The target was a Bet v I/Major latex protein domain-containing protein from Brassiceae: MVRATMQSSMVGEIETTIEIKAPAQKYYHMLTGKPKDLPKASPENLQRCDVLEGEPGNVGRIIFWNYVTDGQPKVMEERIEALEPKKNLMVSRVIGGDLMKEFKNFFLTIQATPKQRGPGSFVKCQLKYEKIDKKVADPEDILVLFVNASRDMDEMLSSEF

The starting binder was a nanobody, numbered sequentially along its chain: DVQLVESGGGLVQPGGSLRLSCAASGFTISTYRMSWFRQAPGKEREFIGAIPFTSGVTLYADSEKGRFTISRDNSKNTLYLQMNSLRPEDTAVYYCAARNYLTGKPRNDYDYWGQGTLVTVSS

All structures and outcomes described here were predicted by a model, and none was measured experimentally.

## Mutant 1: P106->G

When P106->G was introduced into the binder's CDR3, predicted binding improved. Proline had rested against the target's helical residues V144 and V147, whereas glycine only grazed V147. The contacts alone did not explain the gain, but a more flexible backbone may have let the loop settle more comfortably. This mutant became the baseline.

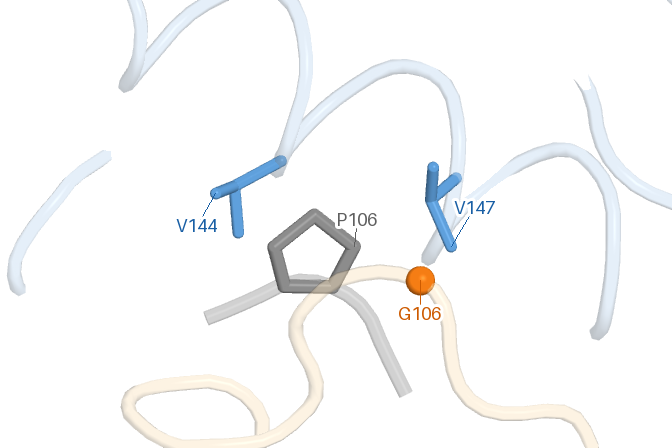
P106->G is shown near target V144 and V147, with the old side chain in gray, the new residue in orange and target residues in blue. These views use one predicted model apiece and draw its polar contacts as dashes; the text follows the consensus of the predictions, so the two can differ.

## Mutant 2: Y101->K and L102->K

The CDR3 pair Y101->K and L102->K was, by prediction, a large loss for binding. Binder Y101 had lain against target E44 and N148 and hydrogen-bonded to D152, while binder L102 had touched D70 in a target loop. With the two lysines, the binder could not be placed reliably. Positive charge near these acidic residues was apparently no substitute for the original fit, although the test did not separate the two replacements. Neither was kept.

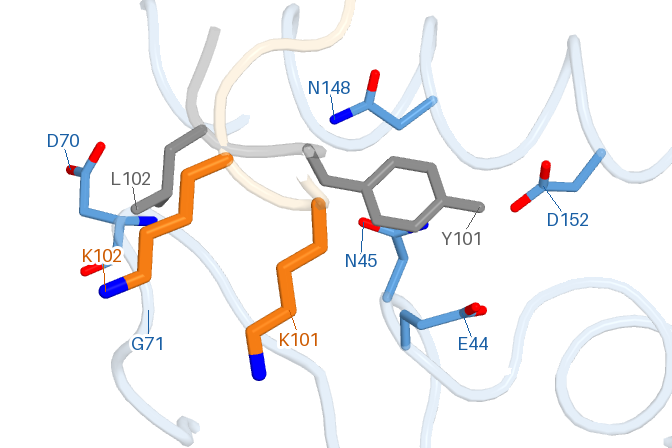
Y101->K and L102->K are overlaid on the earlier pose, near target E44, D70, N148 and D152.

## Mutant 3: P52->S and G106->P

With P52->S in CDR2 and G106->P in CDR3 applied, modelled binding was greatly reduced. Binder P52 had sat against the target's loop residues P43 and E44, and binder G106 had brushed V147. The mutant gave no trustworthy arrangement of the complex. Restoring proline at 106 undid the earlier gain and probably contributed, leaving the share due to P52->S unknown. The baseline stood.

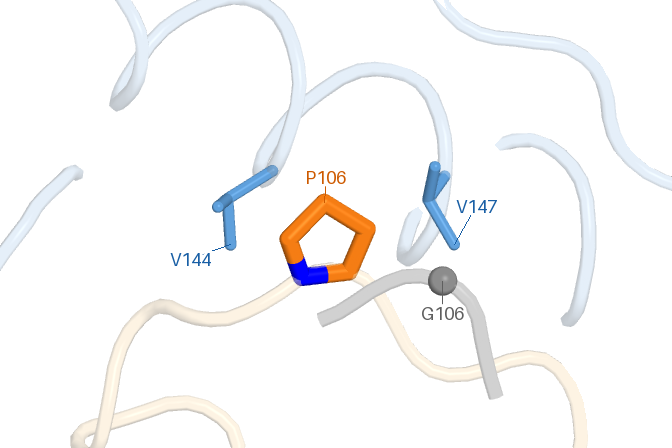
G106->P is shown beside target V144 and V147.

## Mutant 4: F53->E

For F53->E in CDR2, the model expected binding to fall steeply. The phenylalanine ring had leaned on target E44, and with glutamate in its place no dependable binding position emerged. A likely cause was repulsion between two neighboring carboxylates. The replacement was dropped.

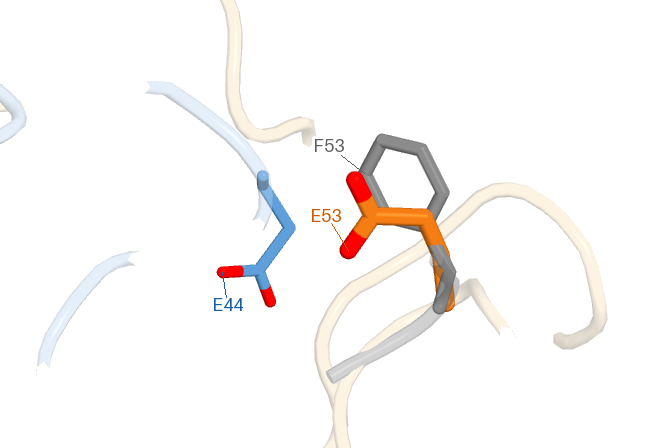
F53->E is overlaid on the earlier pose beside target E44.

## Mutant 5: R99->L

When R99->L was introduced into CDR3, predicted binding weakened sharply. Binder R99 had formed a salt bridge with target D152, despite lying close to the positive charge of target R151. The leucine mutant could not be positioned with confidence. The salt bridge therefore seemed to be worth more than relief from the nearby like charge, and arginine stayed.

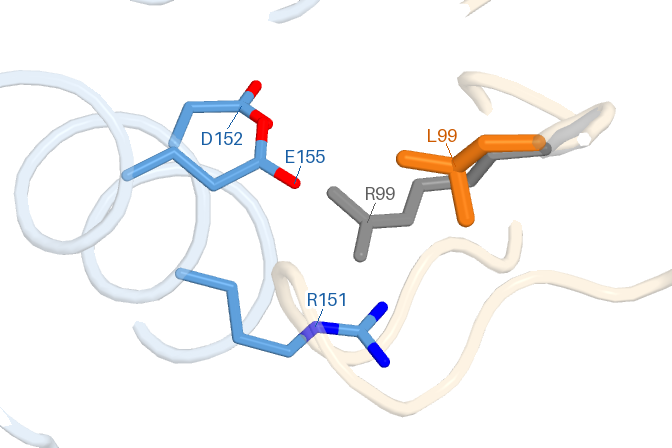
R99->L is overlaid on the earlier pose, with target R151, D152 and E155.

## Mutant 6: Y101->R

In the model's view, Y101->R in CDR3 was a heavy loss for binding. Tyrosine had offered a flat ring to target E44 and N148 and a hydrogen bond to D152. Arginine could in principle have paired with either acid, yet the binder's placement became uncertain. Together with mutant 2, this suggested that the site favored tyrosine's shape and polar tip over a flexible cation. Y101 was retained.

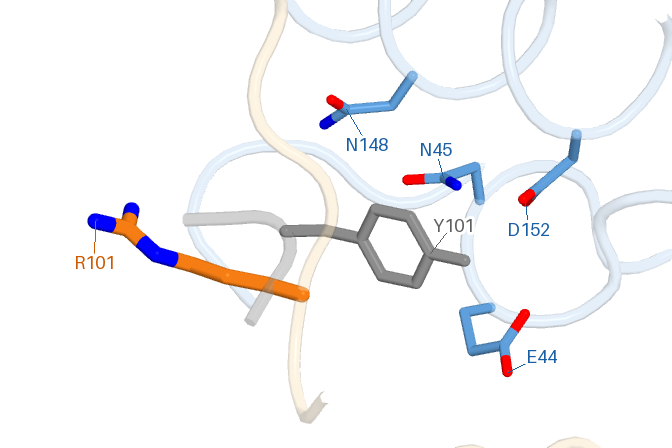
Y101->R is shown among target E44, N45, N148 and D152.

## Mutant 7: F53->S and L102->K

With F53->S in CDR2 and L102->K in CDR3 applied, computed binding was enhanced. At binder position 53, ring packing against target E44 gave way to a backbone hydrogen bond with the same residue. At position 102, the contact with target D70 disappeared, and lysine found no consistent partner. Elsewhere, binder L59 reached target M156, and binder P52 lost touch with E44.

A small polar residue may have suited the acidic loop better than a bulky ring, but this pair alone could not assign the credit. It did show that K102 could be tolerated, pointing to Y101->K as the likelier problem in mutant 2. Both replacements entered the baseline.

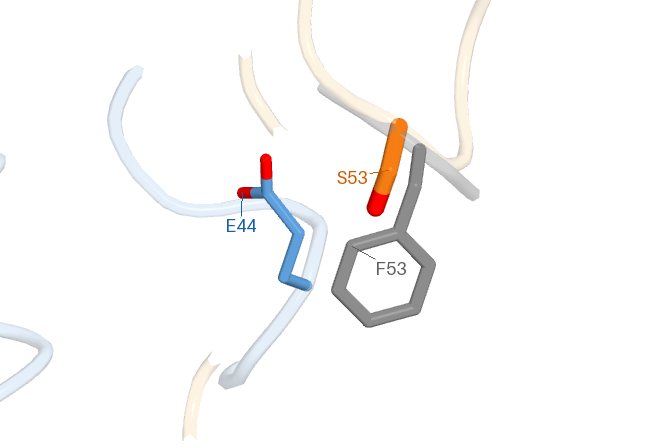
F53->S is shown beside target E44.

## Mutant 8: L59->D and G106->Y

For L59->D in CDR2 combined with G106->Y in CDR3, the model expected binding to fall severely. Binder L59 had nestled against target A41 and M156, and G106 had lightly touched target V144. No reliable complex was obtained for the mutant. Aspartate may have been ill suited to those nonpolar neighbors, and tyrosine may have crowded or stiffened the loop. Either could have accounted for the result, and both were discarded.

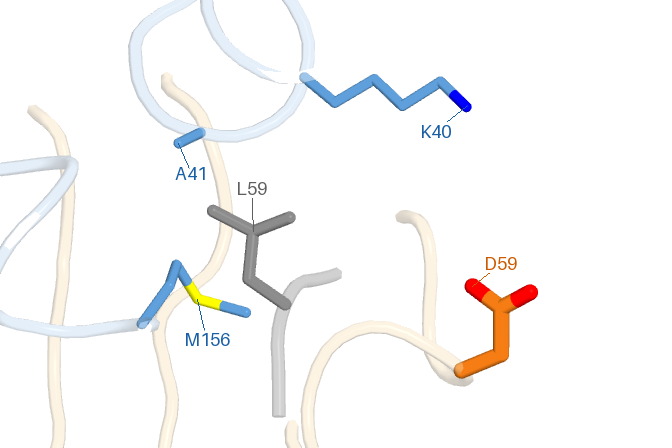
L59->D is overlaid on the earlier pose, near target K40, A41 and M156.

## Mutant 9: S53->F

When S53->F was introduced into CDR2, predicted binding weakened. The ring again lay against target E44, replacing the backbone hydrogen bond. Binder D62 gained a backbone-to-backbone hydrogen bond with target S159, but binder L59 and N108 lost their packing against M156 and R151, respectively. Because K102 remained, this reversal isolated position 53 and showed that serine was preferred to phenylalanine in this background. The baseline kept S53.

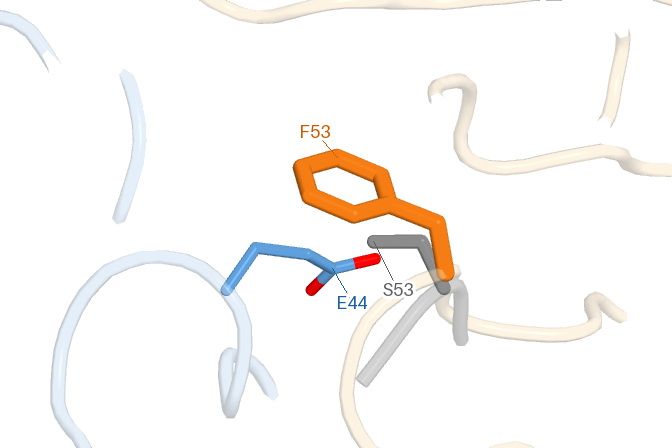
S53->F is shown next to target E44.

## Mutant 10: N108->W

As modelled, N108->W in CDR3 was a loss for binding. Asparagine had rested against target R151. Tryptophan kept that contact, added a backbone hydrogen bond to R151 and reached target I18 and E19, while binder R107 also gained a backbone hydrogen bond to R151. However, binder R99 came close to the like charge of R151, and binder L59 parted from target M156. Those costs may have outweighed the broader contact, and the replacement was not kept.

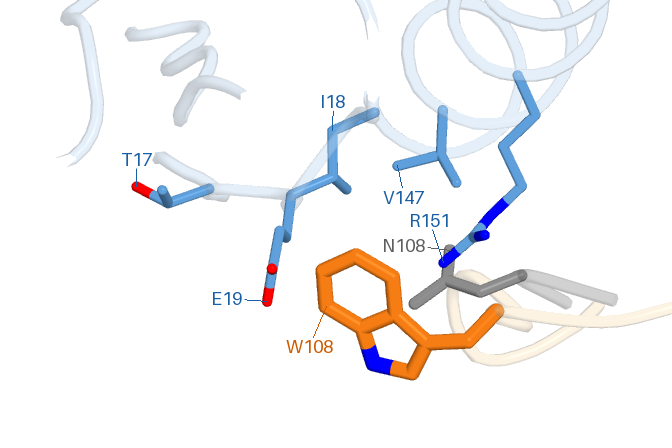
N108->W is shown with target T17, I18, E19, V147 and R151.

## Mutant 11: Y110->R

With Y110->R applied in CDR3, predicted binding was greatly enhanced. Tyrosine had touched and hydrogen-bonded to target E155, whereas arginine made no lasting contact with the target. Binder R99 now formed a salt bridge with E155 and lay against target R151 despite their like charges, giving up a hydrogen bond to N148. Binder L59 and Y101 lost contacts with target M156 and N45, respectively.

The benefit thus appeared to be indirect. Removing tyrosine may have freed E155 to pair with R99, and the added positive charge may have complemented this largely acidic surface. The mutant became the baseline.

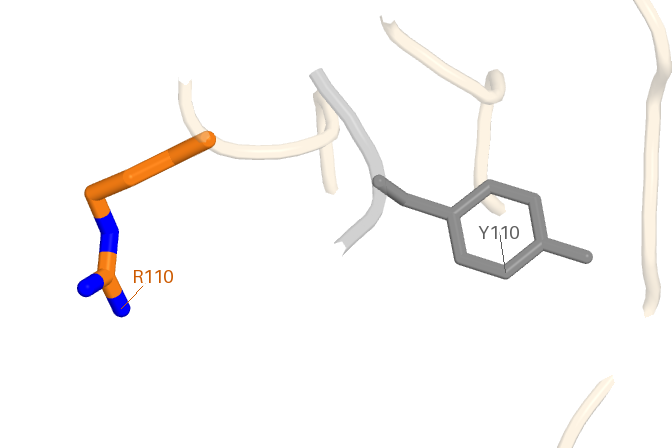
Y110->R is shown with the old binder overlaid on the new pose.

## Mutant 12: K105->G

For K105->G in CDR3, the model expected binding to fall sharply. Lysine had lain against target E140 and formed a salt bridge with it, while glycine merely skimmed V144. The binder shifted, losing the hydrogen bonds from its N100 to target R151 and from its Y101 to E44. It also lost a contact that K102 made with V144 in the baseline. The salt bridge plausibly anchored the wider loop, and K105 was retained.

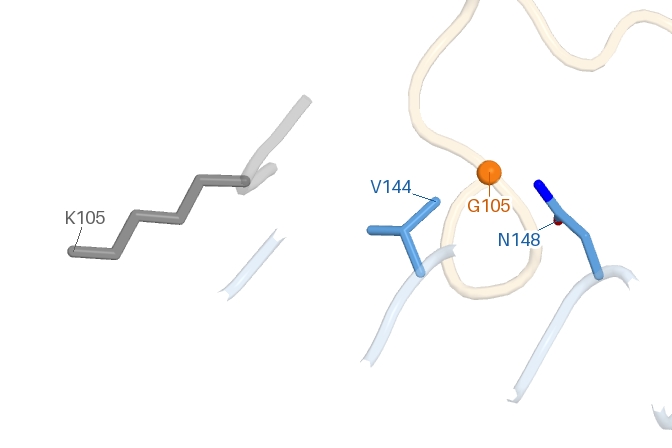
K105->G is shown near target V144 and N148, with the old binder overlaid on the new pose.

## Mutant 13: K105->S

When K105->S was introduced at the same position, computed binding weakened greatly. The salt bridge to target E140 vanished, and serine found no stable partner. The binder again shifted and lost the same contacts at N100, Y101 and K102. Since serine and glycine behaved alike, the loss of the long, charged side chain was a better explanation than glycine's flexibility. The baseline was unchanged.

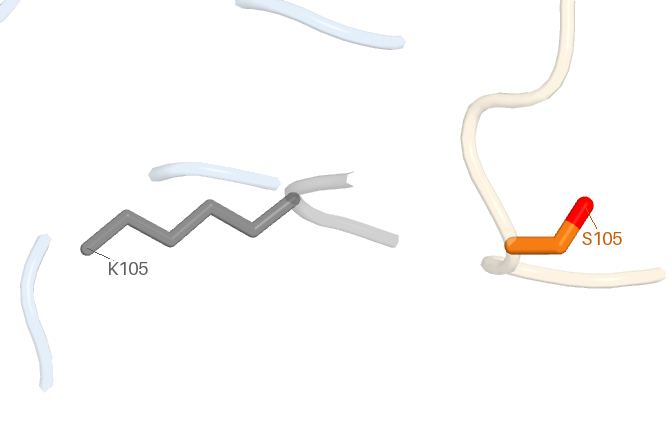
K105->S is shown with the old binder superimposed on the new pose.

## Mutant 14: S53->K

By the model's reckoning, S53->K in CDR2 was a large loss for binding. Lysine preserved the backbone hydrogen bond to target E44 and added packing against it. The losses appeared in CDR3, where N100 and Y101 gave up their hydrogen bonds to target R151 and E44, and K102 left V144. Phenylalanine, glutamate and lysine had all proved less favorable here, suggesting that position 53 needed a small side chain more than a complementary charge. Serine stayed.

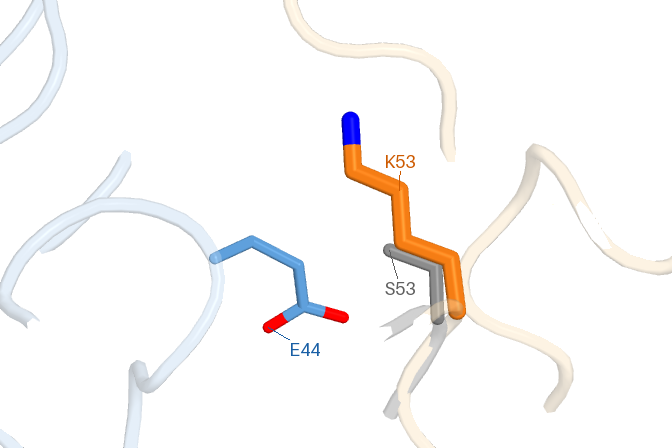
S53->K is shown beside target E44.

## Mutant 15: N100->E

With N100->E applied in CDR3, predicted binding was roughly maintained. Both residues made a backbone hydrogen bond to target R151, which may explain why the side chain mattered little. Binder R99 and D109 gained packing against target E155 and R151, respectively, while binder D62 approached the like charge of target E160. The baseline kept N100.

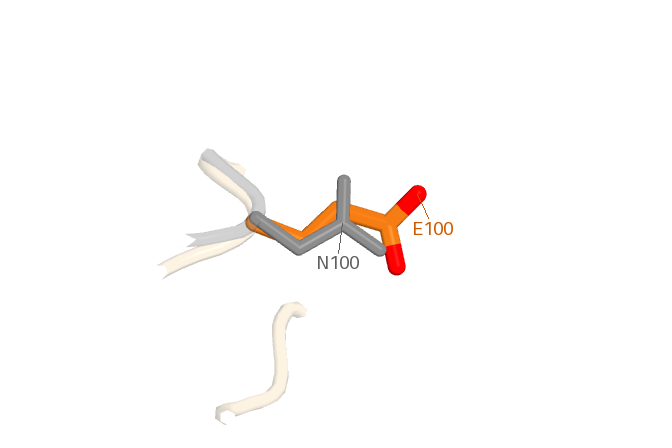
N100->E is shown in close-up.

## The final design and the target's preferences

The best design was mutant 11, whose predicted binding ranked far above that of the starting nanobody and whose interface was modelled with confidence. It carried F53->S, L102->K, P106->G and Y110->R.

Its sequence was: DVQLVESGGGLVQPGGSLRLSCAASGFTISTYRMSWFRQAPGKEREFIGAIPSTSGVTLYADSEKGRFTISRDNSKNTLYLQMNSLRPEDTAVYYCAARNYKTGKGRNDRDYWGQGTLVTVSS

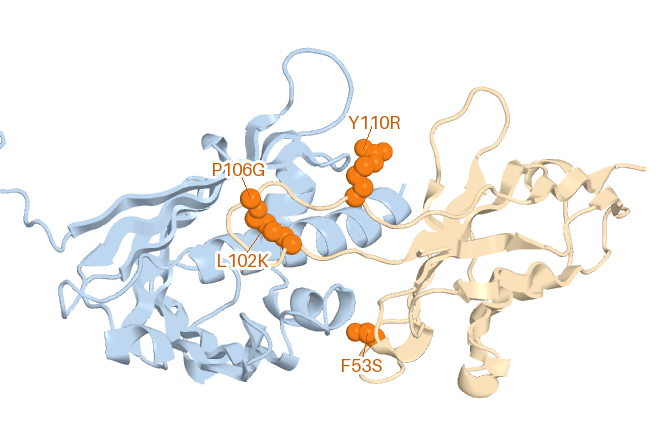
The final complex is shown with the target in pale blue, the binder in pale orange and the side chains that differ from the start as orange spheres.

The predictions favored a binder that met the target's acidic residues with well-placed positive charges. Binder R99 paired with target D152 and E155, and K105 with E140. Binder R33 formed salt bridges with E44, D152 and E155, and binder D111 with R151, although neither position was varied. Position 101 favored tyrosine, which combined ring packing with hydrogen bonds to target E44 and D152.

Around these anchors, the predictions favored a small serine at binder position 53, glycine at 106 and arginine at 110, while 100 accepted glutamate and 102 accepted lysine. Binder P52 and L59 supplied nonpolar contacts with target P43 and A41, but were only ever replaced alongside another residue. The changes to avoid were removing the charge at 99 or 105, trading the ring at 101 for a cation, enlarging the side chain at 53 and placing tryptophan at 108.